The starting design was an 83-residue minibinder directed against an NTF2 fold immunity protein domain-containing protein from Bacteroidales.

Target sequence: MDDVTKKTIEELVLNFISEMNEWEKFCNNLKKENTQLSWNEKQDMMKQKVASIFIKYCTNKERKMSRPNALSWGSEGSYIYDSKEEKTVDIQESRKNRFIVITQNDNKYLQYVIVKKDNKYLIDSKKRRFLDEDKWYVDYL

Starting binder sequence: ELNYVLPVESFEEYQEFLEAMAELEEILASGNPEVKDIKHYLRAFETDPGYRFKLSYGAYLYKKEGKTVLDFLKDLDAEEEAD

Here is the predicted structure of the unmutated complex.
């Protein structure tokens, strides 16, 4: 795998993490705002914004149990995606047009699967592993 | 902490979600050997609020379809086996 491809895939994942972190901050701010907006209107804004992130970064597949369909996000200090804490620790080509970026935060490794389709790199799925375990488990984006 | 929005339309459906979560917690705490990865799910449920929500919502969706929380956990085990 050449250095340009490696950099492209890493930047894709790190930019996704950053935009998801900003989305979590957006949701926290919107939830606590005492405005004329109804809860349904706030939810629609949250859904539309995260759906735009998924269109930009992720493969187009049904994700019933998670974002962007079912919303969850962390409060400050407990973000699911924390761009300051999550860092790249490995990048692999697992097969032609399929790549893996492994990141680490303070309690887990995360594995992002990237596919190349029509000269575009997209995140397809995510796995998780506790630092002290040796098996990867299914996670959600 | 974790915040979430359930795609549910009523208080009754929200109560059903809470019931599914309670049933899930009971099964995970029981150590039911029919669920191969149960120790991981329990640990994640207890220590990772995002994963707790995902498991709880998945359990709720299964119950809404007339399946059981145990069915959900067995299918999750099967998904873990599939590459």
């Amino acid at each position: 795998m050449d250095d340009v491809t490696k950099k492209t895939i890493e930047e894709l994942v790190l930019n996704f993490i950053s935009e998801m972190n900003e989305w979590e901050k957006f949701c926290n701010n919107l939830k606590k705002e005492n405005t004329q907006l109804s809860w349904n209107e706030k939810q629609d804004m949250m859904k539309q914004k995260v759906a735009s992130i998924f269109i930009k970064y992720c493969t187009n597949k049904e994700r019933k149990m998670s974002r962007p369909n079912a919303l969850s996000w962390g409060s400050e200090g407990s973000y699911i995606y924390d761009s300051k804490e999550e860092k790249t620790v490995d990048i692999q080509e697992s097969r032609k047009n399929r790549f893996i970026v492994i990141t680490q935060n303070d309690n887990k490794y995360l594995q992002y699967v990237i596919v190349k389709k029509d000269n575009k790199y997209l995140i397809d799925s995510k796995k998780r592993r506790f630092l002290d375990e040796d098996k990867w488990y299914v996670d959600y984006l | 902490e974790l915040n979430y929005v359930l795609p549910v339309e009523s208080f009754e459906e929200y109560q059903e979600f809470l019931e599914a979560m309670a049933e899930l917690e009971e099964i995970l705490a029981s150590g039911n050997p029919e669920v191969k990865d149960i120790k991981h799910y329990l640990r994640a449920f207890e220590t990772d609020p995002g994963y707790r929500f995902k498991l709880s919502y998945g359990a709720y969706l299964y119950k809404k379809e007339g399946k059981t929380v145990l069915d959900f956990l067995k299918d999750l085990d099967a998904e873990e086996e599939a590459d």

Structures and binding effects alike were evaluated by computation, not measured.

The binder's first strand paired with the target strand carrying Leu71 and Trp73. Its second helix and adjoining loops lay over target Phe130 and Tyr137 and the charged residues around them. The third helix faced target Met65, Ala70 and Tyr140, and the fourth reached target Tyr137 and Val138. Each mutant of the binder was made from, and compared with, the best design so far, termed the baseline.

## Mutant 1: Val5→Leu

Val5, in the first strand, packed against target Trp39, Gln43, Leu71 and Trp73. The Val5→Leu variant was predicted to keep its affinity, and the baseline stood. Leucine touched the same residues and preserved the backbone hydrogen bond to target Leu71, suggesting room for a slightly larger aliphatic group.

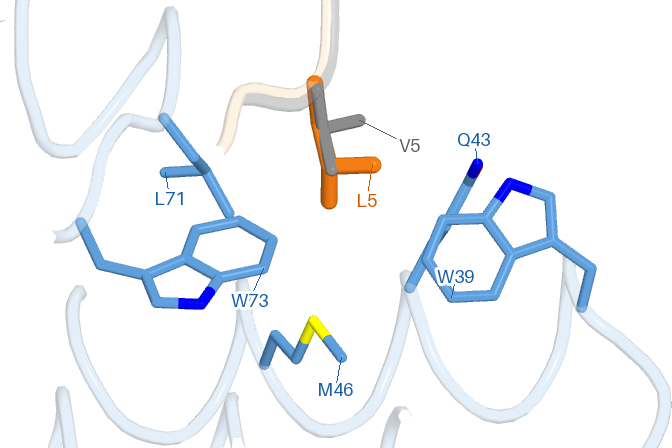
Val5→Leu beside target Trp39, Gln43, Leu71 and Trp73, with the old side chain gray, the new one orange and target residues blue. Here and below, any dashes link polar atoms that lie close in one sampled model; the discussion ignores those that don't recur across predictions.

## Mutant 2: Arg43→Val

Arg43, in the second helix, rested on target Phe130 and formed salt bridges with target Asp132 and Glu133. Under Arg43→Val, the modelled interaction was disfavoured, and the swap was dropped. Valine kept only the Phe130 contact, so the missing salt bridges were the likely cost.

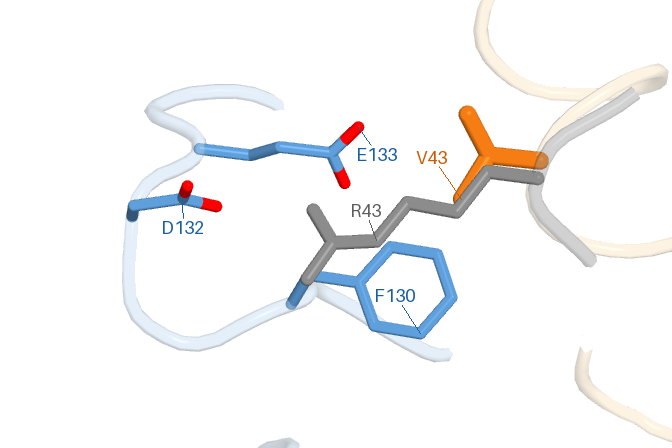
Arg43→Val near target Phe130, Asp132 and Glu133.

## Mutant 3: His40→Val/Tyr51→Asp/Glu80→Leu

His40, in the second helix, touched target Phe130 and Tyr137 and hydrogen-bonded to Glu133. Tyr51, in the third, lay against target Arg128. Glu80, in the fourth, contacted target Tyr137 and Val138, bonding to the latter's backbone. The predicted interface was far worse than that of the baseline, which was retained.

Both hydrogen bonds disappeared, and Val40 no longer reached target Phe130. Asp51 paired with target Arg128 but sat near the like-charged Asp139. Lost bonds and repulsion may both have contributed, although no swap was isolated.

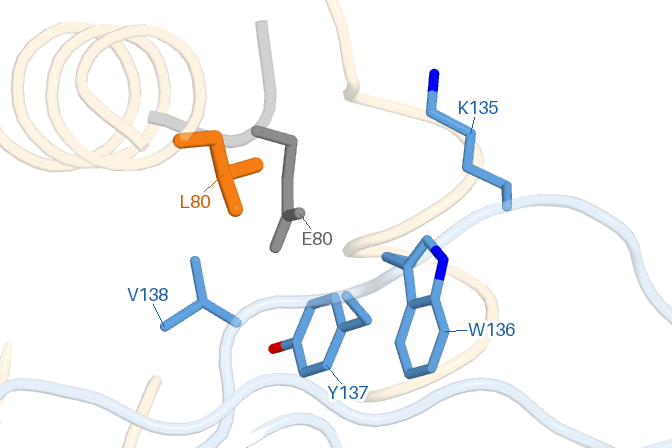
Glu80→Leu near target Lys135, Trp136, Tyr137 and Val138.

## Mutant 4: Glu1→Lys/Asn3→Gln/Asp83→Asn

The backbone of Glu1 bonded to target Ser75 and Ser78. Asn3, in the first strand, hydrogen-bonded to target Lys31 and Ser75, while the terminal Asp83 only grazed target Lys127. In the predictions this combination was a wash, and it was not kept. Gln3 reproduced the asparagine's bonds, Lys1 lost the link to target Ser78, and Asn83 bonded to target Lys127 and the Trp136 backbone. Gains and losses may have cancelled.

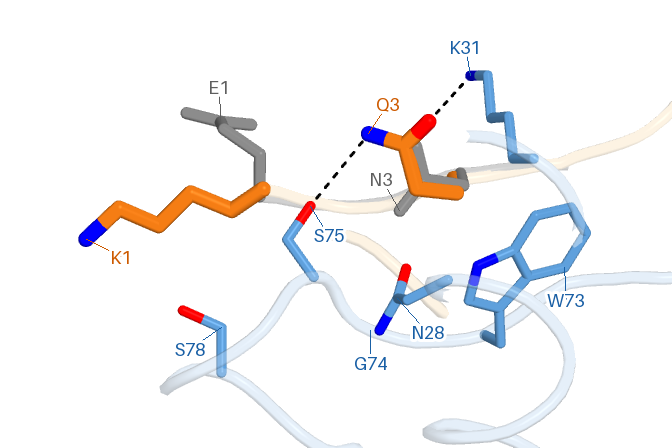
Glu1→Lys/Asn3→Gln near target Lys31, Trp73, Ser75 and Ser78.

## Mutant 5: Arg43→Tyr

This swap put an aromatic ring in place of the arginine that engaged target Phe130, Asp132 and Glu133. Predicted binding was, in a word, worse, and Arg43 stayed. Like valine, tyrosine touched Phe130 without the salt bridges, which suggested that charge mattered more here than bulk.

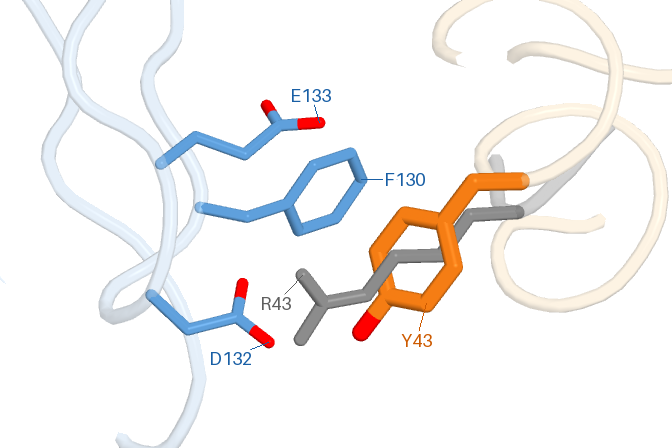
Arg43→Tyr near target Phe130, Asp132 and Glu133.

## Mutant 6: Ala44→Met

Ala44, in the second helix, touched target Phe130. Under Ala44→Met, computed affinity held steady, leaving the baseline unchanged. Methionine also reached target Lys108 and Arg128, but binder His40 lost its bond to target Glu133, perhaps offsetting the added packing.

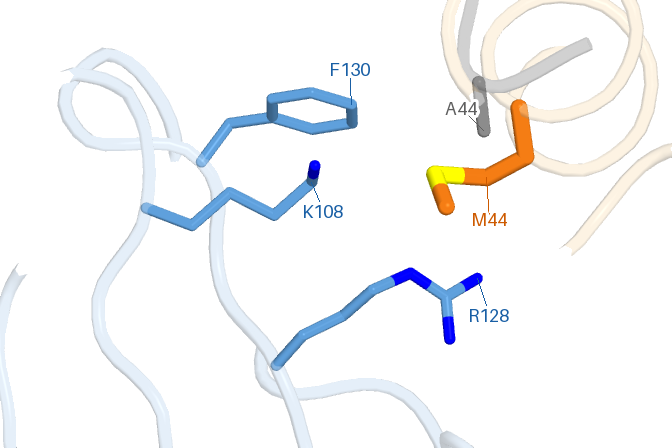
Ala44→Met near target Lys108, Arg128 and Phe130.

## Mutant 7: Asp48→Lys

Asp48, in the loop after the second helix, formed salt bridges with target Lys108 and Arg128. The Asp48→Lys variant lost predicted affinity and was set aside. Lysine merely lay against target Phe130, and binder His40 lost contacts with target Phe130 and Glu133. The basic pair on the target probably called for an acidic partner.

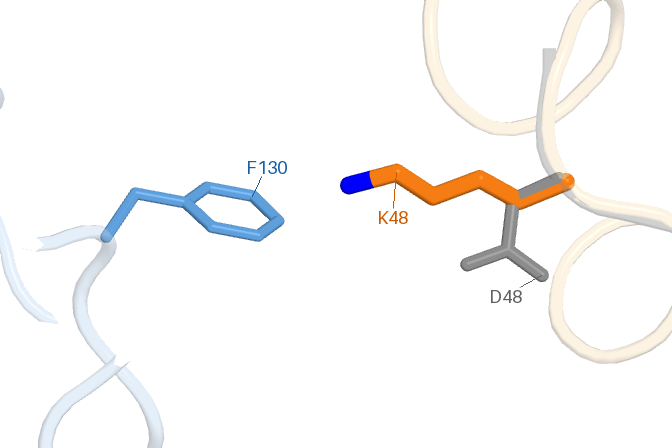
Asp48→Lys near target Phe130, with the old binder overlaid on the new pose.

## Mutant 8: Phe53→His

Phe53, in the third helix, covered target Ala70 and Ser72. Under Phe53→His, interaction with the target was predicted to be disfavoured, so phenylalanine remained. The more polar histidine found no stable contact, apparently giving up packing with nothing in return.

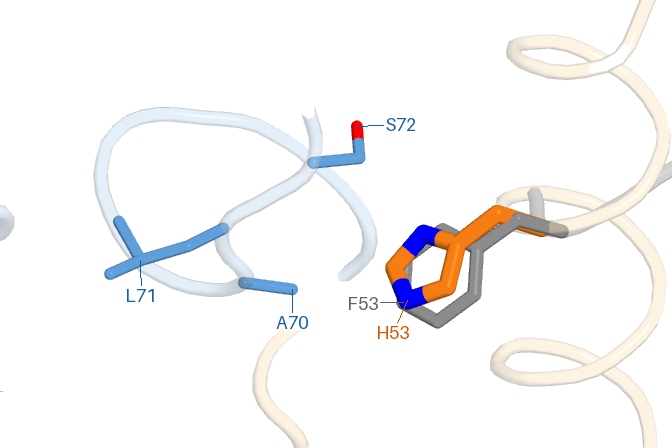
Phe53→His near target Ala70, Leu71 and Ser72.

## Mutant 9: Asn3→Leu/Val5→Tyr/Ala44→Leu

Asn3 bonded to target Lys31 and Ser75, Val5 nestled among target Trp39, Gln43, Leu71 and Trp73, and Ala44 met target Phe130. The modelled interface was worse than the baseline's, and the swaps were discarded. Strand pairing survived and Leu44 added contact with target Arg128, but Leu3 lacked the side-chain hydrogen bonds and Tyr5 lost target Trp73. The strand changes were plausible causes, though their effects could not be separated.

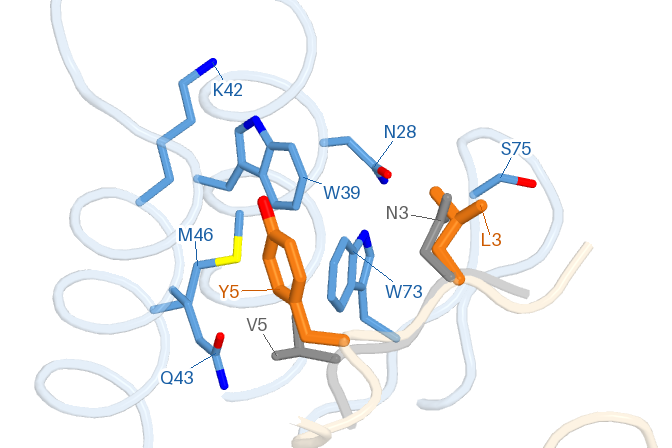
Asn3→Leu/Val5→Tyr near target Trp39, Gln43, Trp73 and Ser75.

## Mutant 10: Glu80→Asn

Glu80 lay against target Tyr137 and Val138 and hydrogen-bonded to the Val138 backbone. Glu80→Asn was predicted to be a large improvement and became the baseline.

Asparagine kept that bond and the Tyr137 contact. Elsewhere, binder Tyr51 gained a bond to the target Val138 backbone and contact with Asp139, while binder His40 settled against target Arg128. A shorter, neutral side chain that could still form a hydrogen bond may have let this face seat more closely.

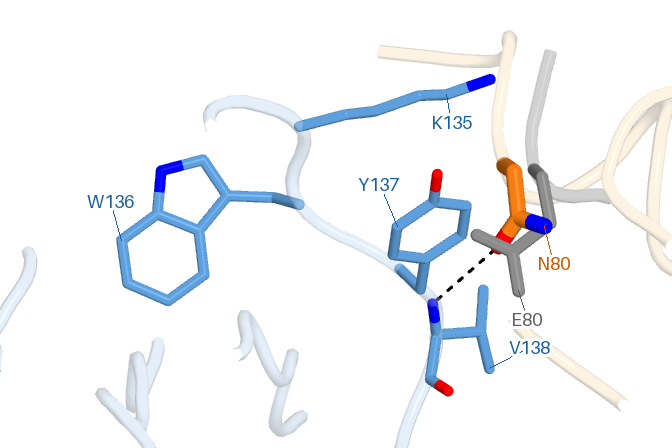
Glu80→Asn near target Lys135, Trp136, Tyr137 and Val138.

## Mutant 11: Tyr4→Val

Tyr4, in the first strand, leaned on target Ser72. In a word, predicted binding was better, and Val4 joined Asn80 in the baseline. Valine only brushed target Leu71, Ser72 and Trp73, while binder Asp83 gained a salt bridge with target Arg98. The local contacts did not explain the gain, although valine's preference for β-strands may have steadied the pairing.

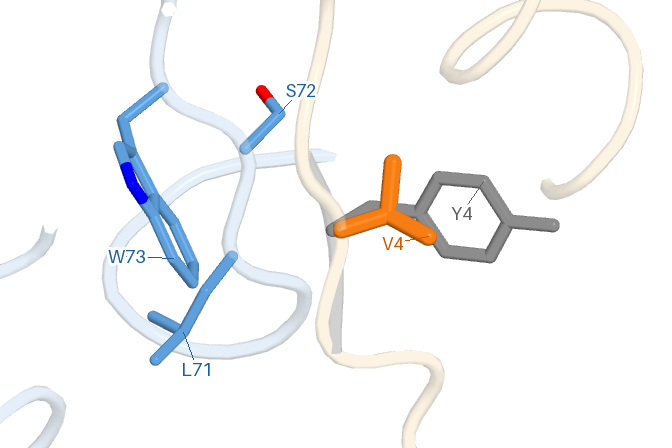
Tyr4→Val near target Leu71, Ser72 and Trp73.

## Mutant 12: Glu1→Gln

The N-terminal Glu1 held target Ser75 and Ser78 through its backbone. Under Glu1→Gln, expected affinity stayed level, and the swap was not adopted. Glutamine made the same bonds, consistent with a minor role for the side chain.

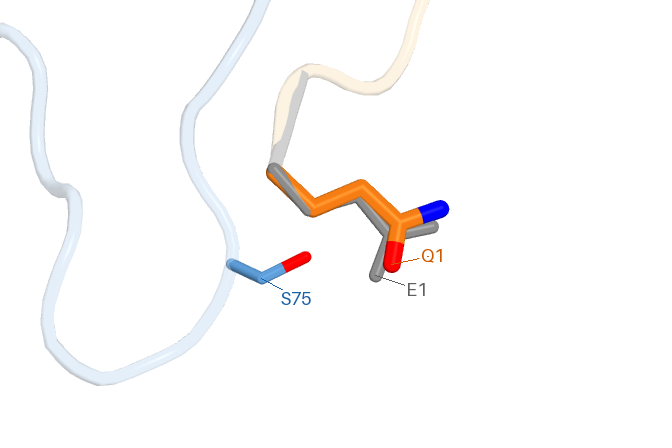
Glu1→Gln near target Ser75.

## Mutant 13: Asn3→Tyr

Asn3 hydrogen-bonded to target Lys31, Ser75 and the Trp73 backbone. The Asn3→Tyr variant kept its computed affinity and did not replace the baseline. Tyrosine maintained the backbone pairing and packed against all three residues, which perhaps compensated for the lost side-chain bonds.

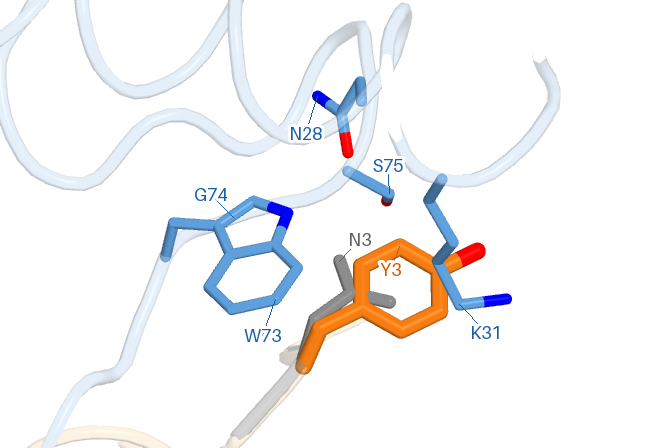
Asn3→Tyr near target Lys31, Trp73 and Ser75.

## Mutant 14: Gly50→Asp/Phe53→Val/Lys54→His

In the third helix, Gly50 had no lasting contact, Phe53 covered target Ala70 and Ser72, and Lys54 touched target Ser66 and Tyr140 close to the like-charged Arg67. The predicted interface was better than that of the baseline, and all three swaps were carried forward.

Asp50 formed a salt bridge with target Arg67, bonded to Ser72 and touched Ile80. His54 hydrogen-bonded to target Arg67, Ser72 and the Met65 backbone, whereas Val53 made no consistent contact. Replacing repulsion with attraction around target Arg67 probably outweighed the lost phenylalanine packing, but no single swap could be credited.

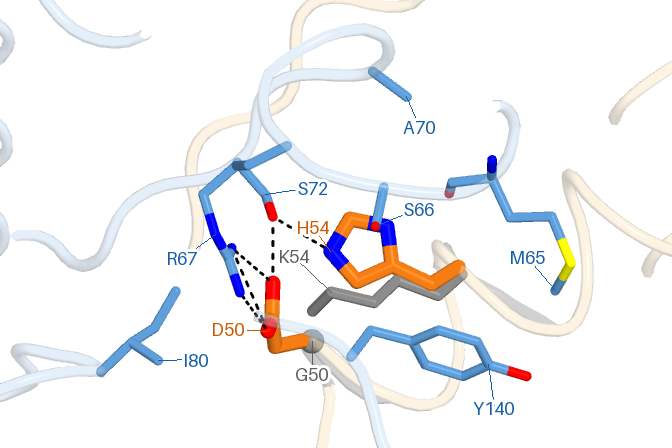
Gly50→Asp/Lys54→His near target Met65, Arg67, Ser72, Ile80 and Tyr140.

## Mutant 15: Glu79→Ile

Glu79, in the fourth helix, rested against target Val138. Glu79→Ile was modelled as a wash, and glutamate was retained. Isoleucine scarcely reached Val138, so its hydrophobic surface presumably had little to offer.

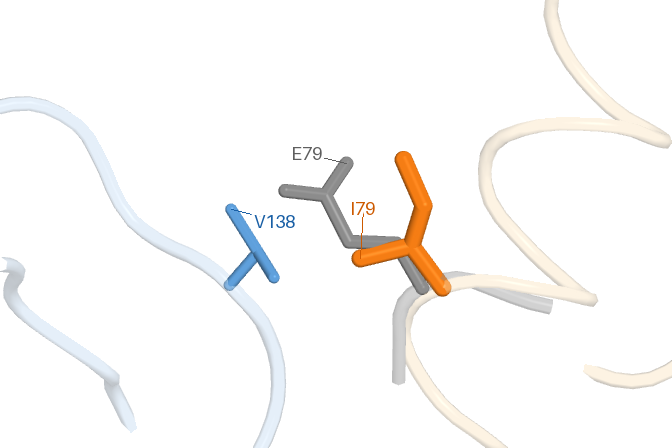
Glu79→Ile near target Val138.

## Mutant 16: Ala44→Trp

The small Ala44 still contacted only target Phe130. The predicted effect of Ala44→Trp was, in a word, neutral, and the baseline stood. Tryptophan spread over target Lys108, Arg128, Arg129 and Phe130, while binder His40 lost its hold on target Arg128 and Phe130. As with methionine, bulk seemed to trade one contact for another.

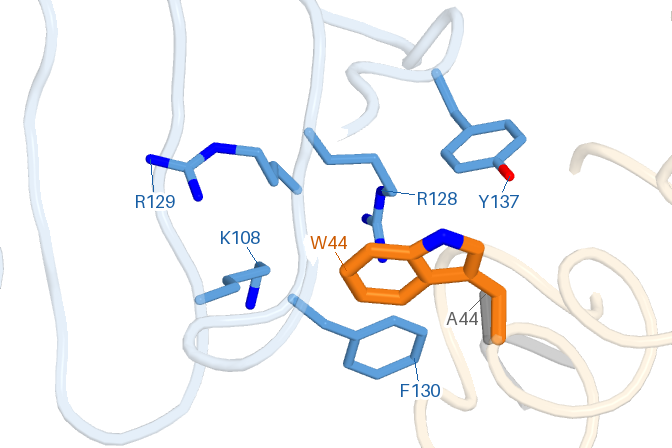
Ala44→Trp near target Lys108, Arg128, Arg129 and Phe130.

## Mutant 17: Glu1→Val/Ala44→Lys/Glu81→Ile

Glu1 made a backbone bond to target Ser75, Ala44 touched target Phe130, and Glu81, in the fourth helix, formed a salt bridge with target Lys135. Under these swaps, predicted affinity went down, and none was kept. Val1 preserved the backbone bond. Lys44 bonded to the target Val138 backbone but brought positive charge beside target Arg128, and Ile81 lost the salt bridge. Either electrostatic change could have been responsible.

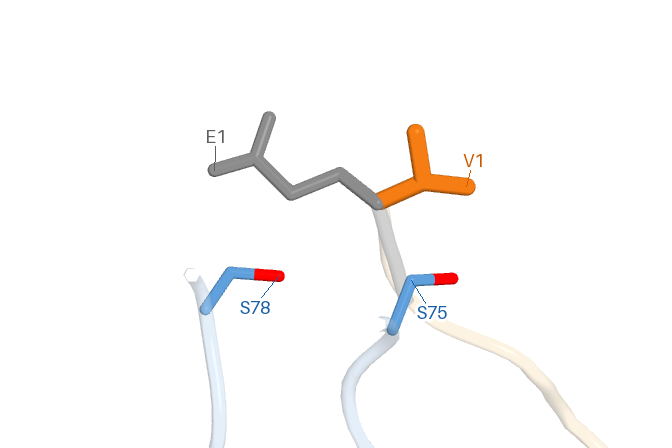
Glu1→Val near target Ser75 and Ser78.

## Final design and target preferences

The best design was mutant 14, which carried Tyr4→Val/Gly50→Asp/Phe53→Val/Lys54→His/Glu80→Asn. Its predicted binding was far better than that of the starting design, and its interface was modelled with confidence.

Final binder sequence: ELNVVLPVESFEEYQEFLEAMAELEEILASGNPEVKDIKHYLRAFETDPDYRVHLSYGAYLYKKEGKTVLDFLKDLDAENEAD

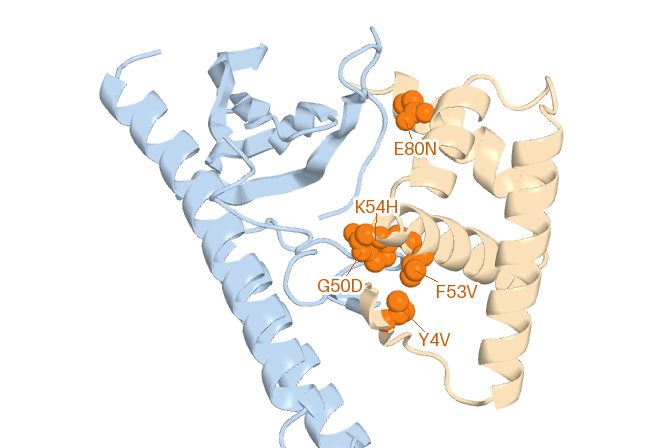
The final complex, with the target pale blue, the binder pale orange and side chains that differ from the start as orange spheres.

The predictions favoured a binder strand paired with target Leu71 and Trp73, with valine at binder position 4 and a modest aliphatic side chain at 5. Position 3 accepted an amide or tyrosine. Across the helical face they favoured complementary charge: binder Arg43 by target Asp132 and Glu133, and binder Asp48 by target Lys108 and Arg128. Binder Asp50 and His54 suited target Arg67, though they were tested only together with Val53. The largest predicted gain came from a short, neutral amide at binder position 80, bonded to the target Val138 backbone.

The predictions disfavoured removing the charge at binder position 43, reversing it at 48, or surrendering the packing at 53 without compensation. Combined swaps also cautioned against placing like charges beside target Arg128 or Asp139. Extra hydrophobic surface at binder positions 44 and 79 brought no predicted benefit.